User: The target is a LuxR family transcriptional regulator from the Terrabacteria group, possibly just one domain of it: MKSQMSRINKEHRAELQQAYKELKKRAAVYQIRNTMNGKLFIDSTLNLKTLNGEKFMLNMGTHNNRSLQQEWKEFGEDAFVFEVLEELKKPENEYVDIKDELKKLKDKWLGQVQPYGEKGYN

The starting nanobody, numbered sequentially along its chain, is: QVQLVESGGGLVQAGGSLRLSCGASGTTFSIDAMGWYRQASGKQRELVASINSKGKTNYADSVKGRFTISRDNAKNTVYLQMNSLKPEDTAVYYCKAVVNPSPLIDIYWGQGTQVTVSS

Here is the predicted structure of the unmutated complex.
Amino acid sequence: MKSQMSRINKEHRAELQQAYKELKKRAAVYQIRNTMNGKLFIDSTLNLKTLNGEKFMLNMGTHNNRSLQQEWKEFGEDAFVFEVLEELKKPENEYVDIKDELKKLKDKWLGQVQPYGEKGYN
Amino acid sequence: QVQLVESGGGLVQAGGSLRLSCGASGTTFSIDAMGWYRQASGKQRELVASINSKGKTNYADSVKGRFTISRDNAKNTVYLQMNSLKPEDTAVYYCKAVVNPSPLIDIYWGQGTQVTVSS
Repeated sequence: MKSQMSRINKEHRAELQQAYKELKKRAAVYQIRNTMNGKLFIDSTLNLKTLNGEKFMLNMGTHNNRSLQQEWKEFGEDAFVFEVLEELKKPENEYVDIKDELKKLKDKWLGQVQPYGEKGYN
Repeated sequence: QVQLVESGGGLVQAGGSLRLSCGASGTTFSIDAMGWYRQASGKQRELVASINSKGKTNYADSVKGRFTISRDNAKNTVYLQMNSLKPEDTAVYYCKAVVNPSPLIDIYWGQGTQVTVSS
């Protein structure tokens, strides 16, 4: 009885840990939209928490995209919105290559939106 | 289909004033921003001023303090008050509307209105 209860508690903790990891790891394709001119920047992330870090980089002037960084300074942070376009679905099995699936998802959105030239920063 | 109708252009002497208007029709979607761009002969189109739905404005350095953009959201209309006009303000002025049927956006341009500032 004591051993069976310990095994049940271990399995329950593992389930909670996995659910917590999945809640924290929301892989997605997102966009940053300039509400003053309609320009878009589309990117992907394995974890939506990284968007806070991206916003921090833009505020500090250290973002890798030069045209987005320039307009972030010109228009100010409050001109921009971050929007999730599509979250990557939970993989069906352990053999799914998450990074490859996310790249395919990003390529789909790039193709639909075409955020190049006067339409965006990509 | 969205249509933008510009008015208020014309010929004015240096130091004078003009007020441009641009009304948007033909959409049920919200308009994120409206703005004015201009293109002088032989030059690239450049931003003059823009205003978003919350009233945030942005101006080109060359027009700050002389031009004022404003917006009537109920009429989907944007205005550009142009004071202290200079010959270098001579251009075709284009209205732009940024329509947001999220997650995509659509950009529309007016046909343009000529502003000519004589010395």

How does it sit on the target?

Model: Every structure and binding effect described here is computed, not measured. In CDR1, the binder's Asp32 forms a salt bridge with target Arg33, and Ala33 rests on target Met36. In CDR2, Asn52 hydrogen-bonds to target Thr35, Lys56 pairs with target Asp78, and Asn58 meets target Glu74 and Phe75. CDR3 reaches from the target's Asn37 loop across strand residues Gln31, Leu40 and Leu85 to helical Trp109 and Val113.

User: What do Ser102Phe and Ile105Val do together in the binder's CDR3?

Model: Ser102 only grazes target Glu83, while Ile105 lies against target Arg33 and Leu40. The mutant is predicted to bind more tightly and becomes the parent. Phe102 covers target Glu83 and Leu85, taking over the latter from binder Pro103. Val105 sits on target Gly38 and Leu40, and binder Asn100 now touches target Arg33. The ring probably buries surface that serine leaves open, though this mutant cannot separate the two mutations.

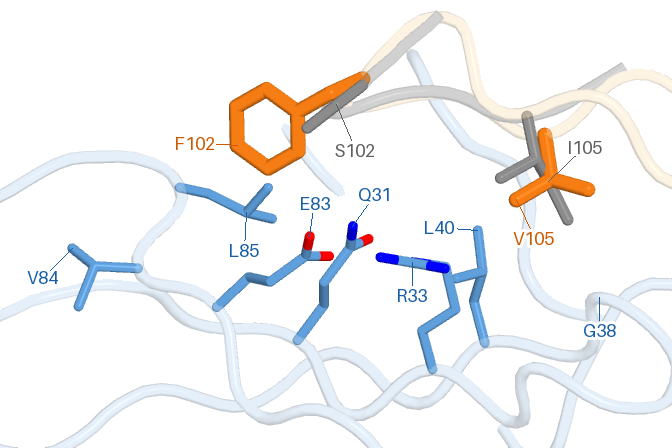
Ser102Phe and Ile105Val near target Leu40, Glu83 and Leu85, with old side chains gray, new ones orange and target residues blue. Throughout, dashed lines are the polar contacts of just the one model drawn; the description keeps to bonds found in a majority of the models.

User: What about Ala33Trp in CDR1?

Model: Ala33 sets its methyl group against target Met36. Tryptophan is expected to reduce affinity sharply, so the parent stays. The mutant has no reliable docked position, which suggests that the large ring cannot fit against this loop.

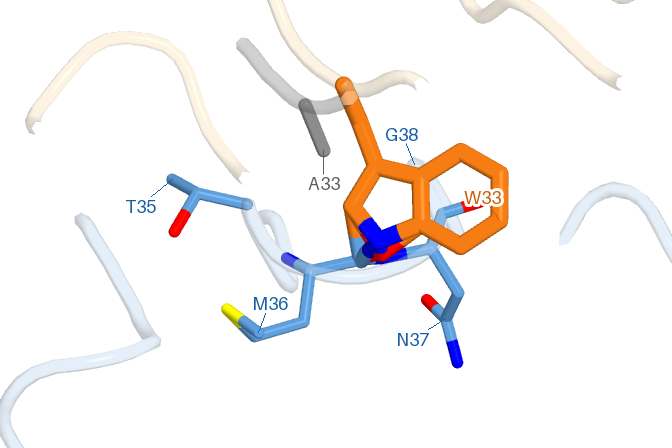
Ala33Trp beside target Thr35, Met36 and Asn37.

User: And Phe102Tyr?

Model: Phe102 lies over the target strand at Glu83 and Leu85. With the added hydroxyl, predicted binding is weaker, and phenylalanine stays. Tyr102 keeps Glu83 and hydrogen-bonds to the backbone of target Val84, but cedes Leu85 to binder Pro103. Binder Asp32 and Asn100 also stop packing on target Thr35 and Arg33. The new bond apparently fails to repay the lost packing.

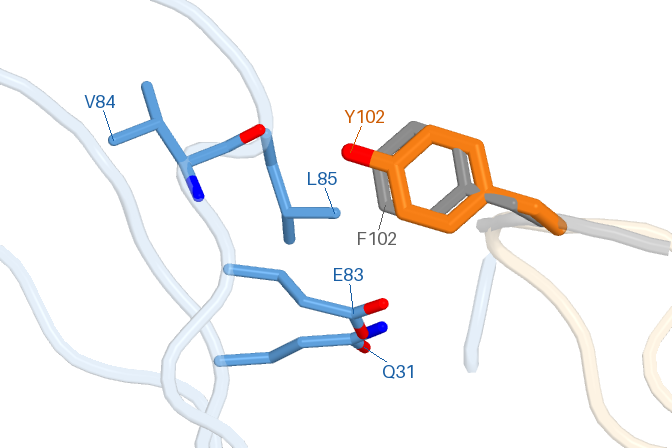
Phe102Tyr beside target Glu83, Val84 and Leu85.

User: How does Ala33His fare?

Model: This again replaces the methyl group on target Met36. The mutant is predicted to bind far more weakly and is dropped. As with tryptophan, no dependable pose emerges, so even a smaller, polar ring seems too bulky.

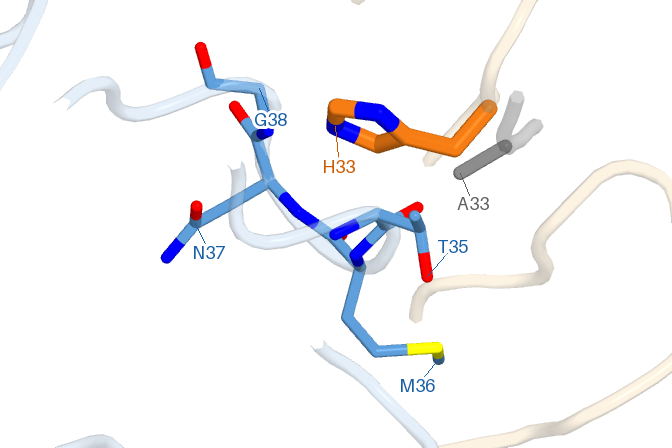
Ala33His beside target Thr35, Met36 and Asn37.

User: What happens with Lys96Asn, at the base of CDR3?

Model: Lys96 hydrogen-bonds to the backbone of target Asn37 in the starting design, but only brushes that residue in the parent. Expected affinity is essentially unchanged, and the parent is kept. Asn96 makes no lasting target contact, so the lysine probably contributes little.

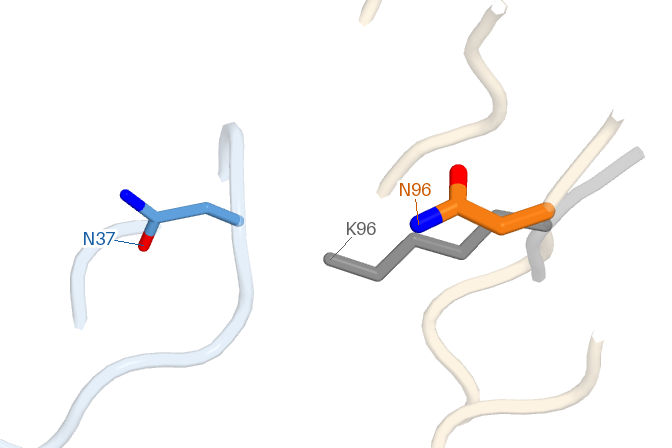
Lys96Asn near target Asn37.

User: And Leu104Tyr?

Model: Leu104, in CDR3, leans on Val113 in a target helix. Tyrosine is expected to enhance affinity, and this mutant is the new parent. Tyr104 keeps the Val113 contact, while binder Asn100 gains a hydrogen bond to target Arg33. The broader ring may cover the valine better or help seat the loop.

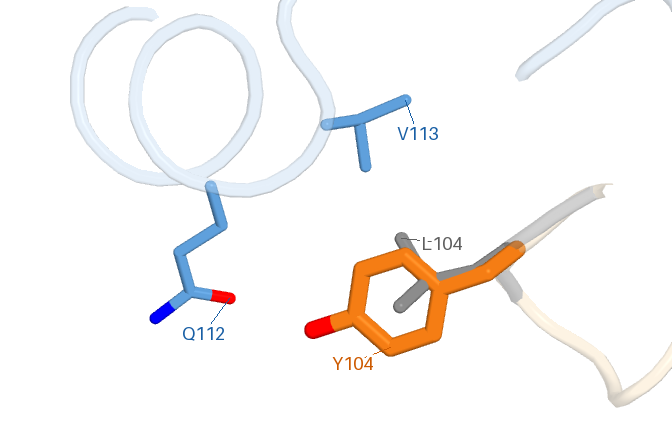
Leu104Tyr beside target Gln112 and Val113.

User: What if Phe102Tyr is paired with Ile107Leu?

Model: Phe102 covers target Glu83 and Leu85, and Ile107 just skims target Asn37. The pair is predicted to bind more weakly, so neither mutation is kept. Tyr102 again trades Leu85 for the backbone of target Val84. Leu107 reaches target Glu118 and Tyr104 adds target Gln112, but binder Asn100 loses its hydrogen bond to target Arg33. Tyr102 is the likely cause, given its effect alone.

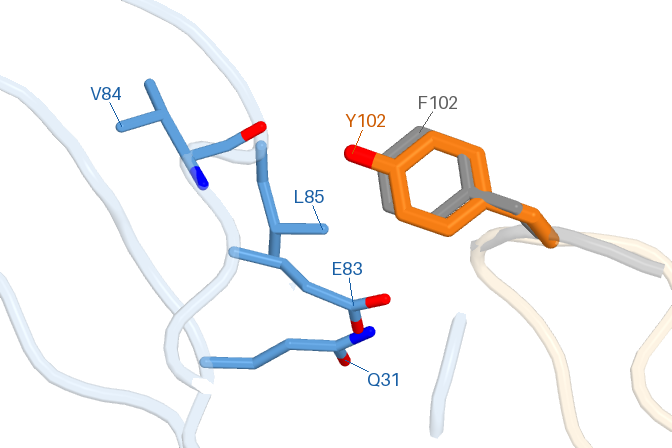
Phe102Tyr beside target Glu83, Val84 and Leu85.

User: How about Asn52Gln with Tyr104Leu?

Model: Asn52, in CDR2, hydrogen-bonds to target Thr35 and touches Met36, while Tyr104 rests on target Val113. Predicted affinity falls steeply, and the parent stands. Both new residues keep the same partners, so the contacts don't explain the drop. Restoring leucine undoes an earlier gain, and the longer glutamine may add strain.

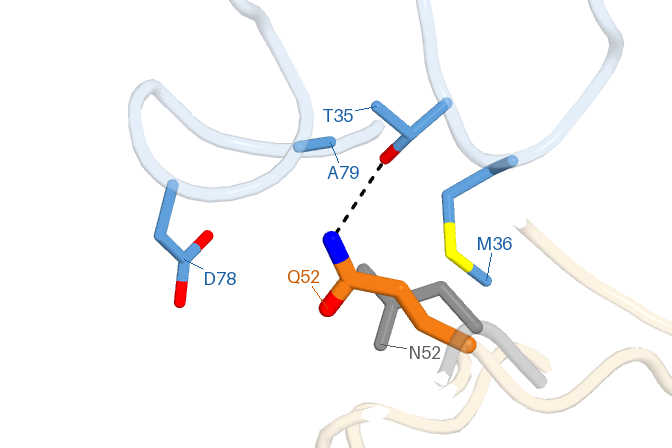
Asn52Gln beside target Thr35 and Met36.

User: What do Asp32Ser, Asn58Leu, Tyr104Ser and Val105Tyr do as a set?

Model: In the parent, Asp32 pairs with target Arg33 and touches Thr35. Asn58 rests on target Phe75, Tyr104 on Val113, and Val105 on Gly38 and Leu40. The set is expected to reduce affinity greatly and is discarded. Ser32 bonds to the Thr35 backbone instead of forming a salt bridge, Ser104 leaves the target, and binder Asn100 loses its bond to Arg33. Leu58 keeps Phe75, and Tyr105 adds packing and a backbone hydrogen bond at target Lys119. The losses at 32 and 104 plausibly dominate, but neither is isolated here.

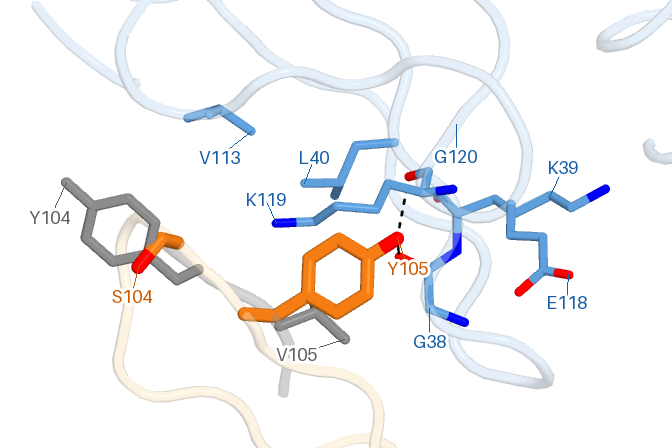
Val105Tyr and Tyr104Ser near target Leu40, Val113 and Lys119.

User: And Asn52Leu alone?

Model: Asn52 supplies a hydrogen bond to target Thr35 and packing on Met36. The mutant is predicted to bind about as well as the parent, which stays. Leu52 nestles against both residues without the bond, and binder Lys56 slips off target Ala79. Nonpolar contact from a similarly sized side chain seems an adequate substitute.

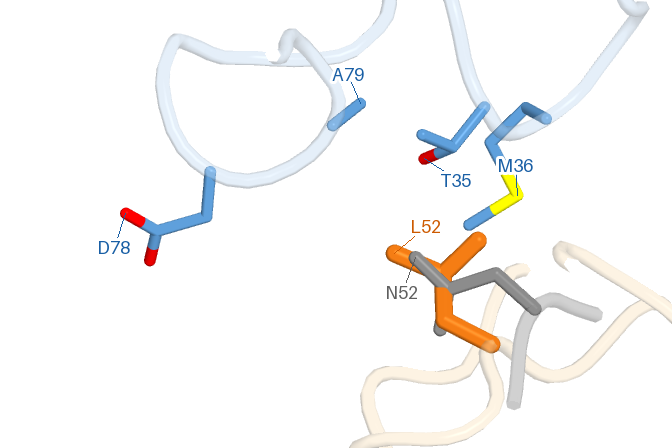
Asn52Leu beside target Thr35 and Met36.

User: What does Asn58Ala do?

Model: Asn58 touches Phe75 on a target helix, without its original hydrogen bond to Glu74. Alanine leaves expected affinity about level and is not adopted. Ala58 still reaches Phe75, and binder Ser50 gains a hydrogen bond to the backbone of target Met36. The amide appears dispensable.

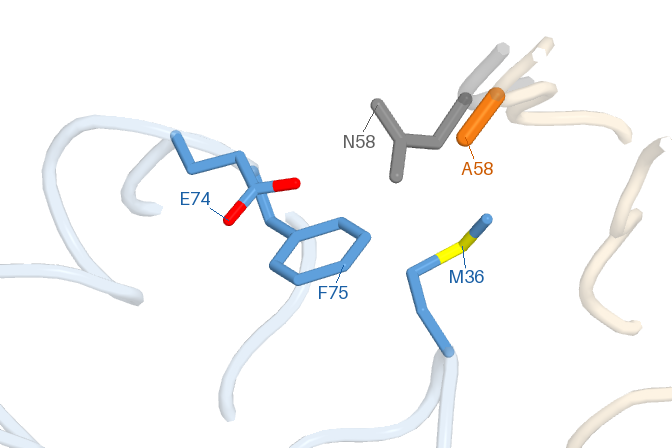
Asn58Ala beside target Glu74 and Phe75.

User: And Ile107Gly?

Model: Ile107, late in CDR3, has only a glancing contact with target Asn37. Glycine is predicted to weaken binding greatly, so isoleucine stays. Gly107 has no stable target contact, but so small a loss hardly explains the result. Isoleucine may brace CDR3, which flexible glycine would loosen.

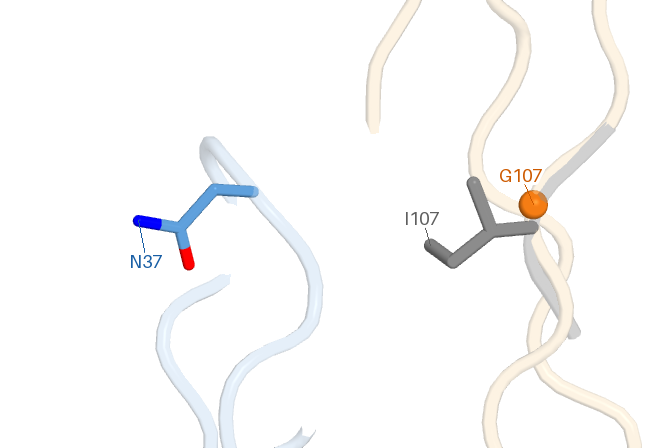
Ile107Gly near target Asn37.

User: What about Asp32Phe?

Model: Asp32 offers a negative charge to target Arg33 and lies against Thr35. A large loss of affinity is expected, and the mutation is dropped. Phe32 keeps Thr35 but cannot form the salt bridge. Binder Asn100 also loses its hydrogen bond to Arg33, although Tyr104 gains target Gln112. The arginine probably needs its acidic partner, consistent with the mutant containing Ser32.

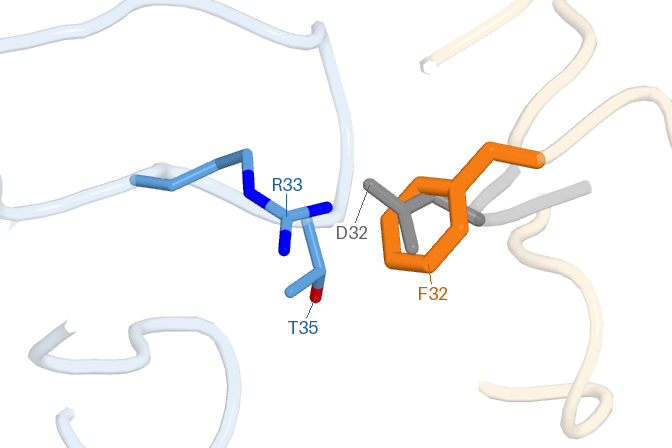
Asp32Phe beside target Arg33 and Thr35.

User: How does Phe102Leu compare with the parent?

Model: The parent's ring spans target Glu83 and Leu85. The leucine mutant is predicted to bind much more weakly and is set aside. Leu102 scarcely reaches Glu83 and misses Leu85, and binder Asn100's bond to target Arg33 disappears. Being hydrophobic seems insufficient without the ring's reach and flat face.

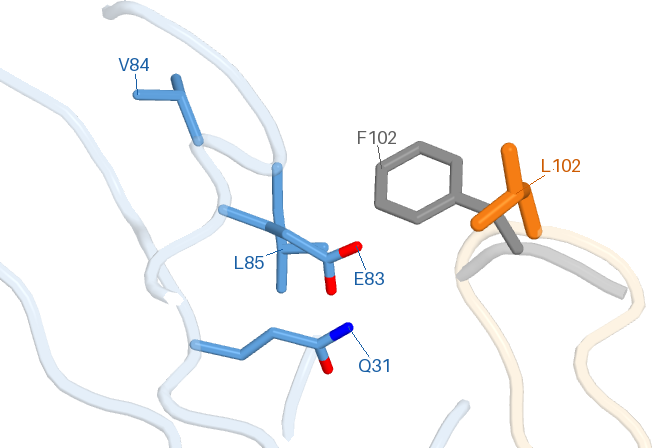
Phe102Leu beside target Glu83 and Leu85.

User: What about Asn58Ala, Phe102Ser, Tyr104Leu and Val105Thr together?

Model: The old residues touch, respectively, target Phe75, Glu83 and Leu85, Val113, and Gly38 and Leu40. The combination is expected to reduce affinity, leaving the parent in place. Ala58 and Leu104 keep their partners, but Ser102 only grazes Glu83 and Thr105 retains just Leu40. Binder Asn100 leaves target Arg33 and Asp32 leaves Thr35, while Ser50 and Val98 gain target Met36 and Gly38. Removing both aromatic rings is a plausible cause.

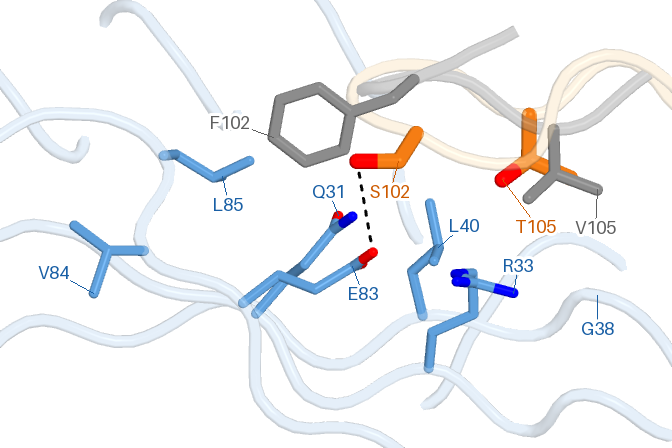
Val105Thr and Phe102Ser near target Leu40, Glu83 and Leu85.

User: And Phe102Ser by itself?

Model: This removes only the ring over target Glu83 and Leu85. Predicted binding is far weaker, so phenylalanine remains. Ser102 hardly meets Glu83, and binder Asn100 loses its bond to target Arg33, supporting the ring's importance. The penalty exceeds that of the preceding combination, which the contacts don't clearly explain, so these effects may not simply add.

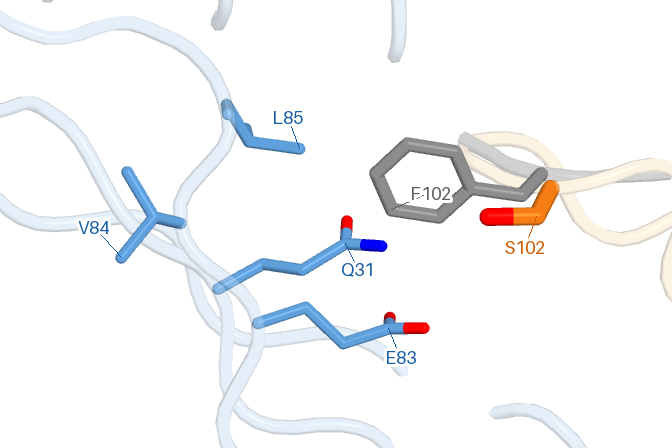
Phe102Ser beside target Glu83 and Leu85.

User: What do Ile51Val, Ser53Ile, Asn58Lys and Pro101Arg do together?

Model: Ile51 brushes target Met36, Asn58 rests on target Phe75, and neither Ser53 nor Pro101 has a persistent target contact. This mutant is predicted to bind more tightly and replaces the parent. Lys58 keeps Phe75 and adds packing and a salt bridge with target Glu74. Val51 still only brushes Met36, while Ile53 and Arg101 stay clear of the target. The new charge pair is the likeliest reason, though it is not tested alone. Binder Asn100 loses its hydrogen bond to target Arg33, so that bond seems inessential.

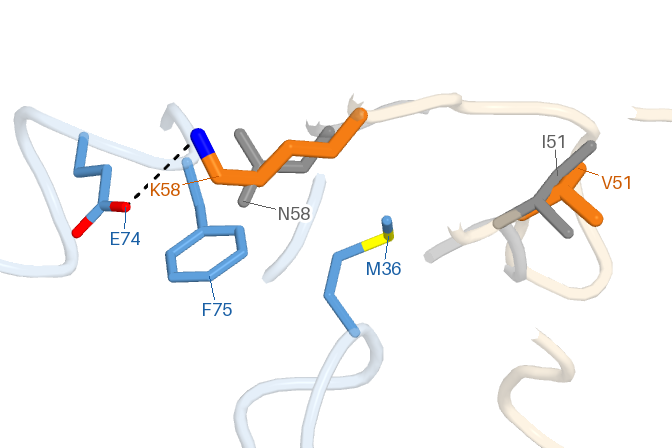
Asn58Lys and Ile51Val near target Met36, Glu74 and Phe75.

User: Which design is best overall?

Model: The mutant just described, with this sequence: QVQLVESGGGLVQAGGSLRLSCGASGTTFSIDAMGWYRQASGKQRELVASVNIKGKTKYADSVKGRFTISRDNAKNTVYLQMNSLKPEDTAVYYCKAVVNRFPYVDIYWGQGTQVTVSS

It carries Ile51Val, Ser53Ile, Asn58Lys, Pro101Arg, Ser102Phe, Leu104Tyr and Ile105Val. It is predicted to bind far more tightly than the starting design, and its interface is modelled with confidence.

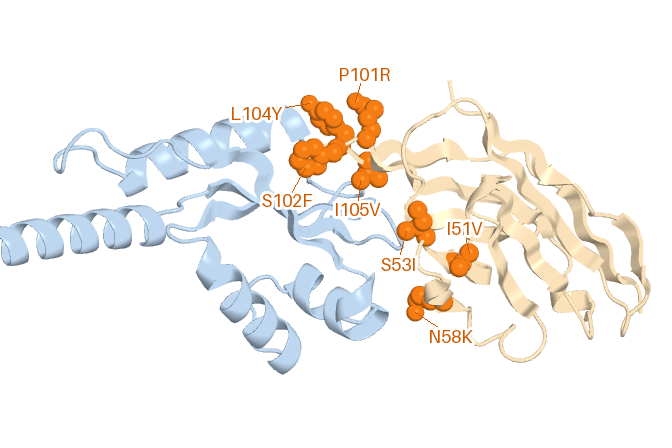
The whole final complex, with the target pale blue, the binder pale orange and side chains that differ from the start as orange spheres.

User: So what does this target want from a binder?

Model: The predictions favor nonpolar packing from CDR3: phenylalanine at 102 over target Glu83 and Leu85, and tyrosine at 104 on target Val113. Pro103 on target Trp109 and Val105 on target Leu40 complete that surface, though neither is tested alone. They also favor complementary charges, with binder Asp32 facing target Arg33, Lys56 facing Asp78 and probably Lys58 facing Glu74, although Lys56 is never varied. Against the target's Met36 loop, binder position 33 is best kept small, and 52 accepts asparagine or leucine.

The predictions argue against rings at binder position 33, losing the acid at 32, replacing Phe102 with tyrosine, leucine or serine, and putting glycine at 107, where even a residue with little target contact appears to matter.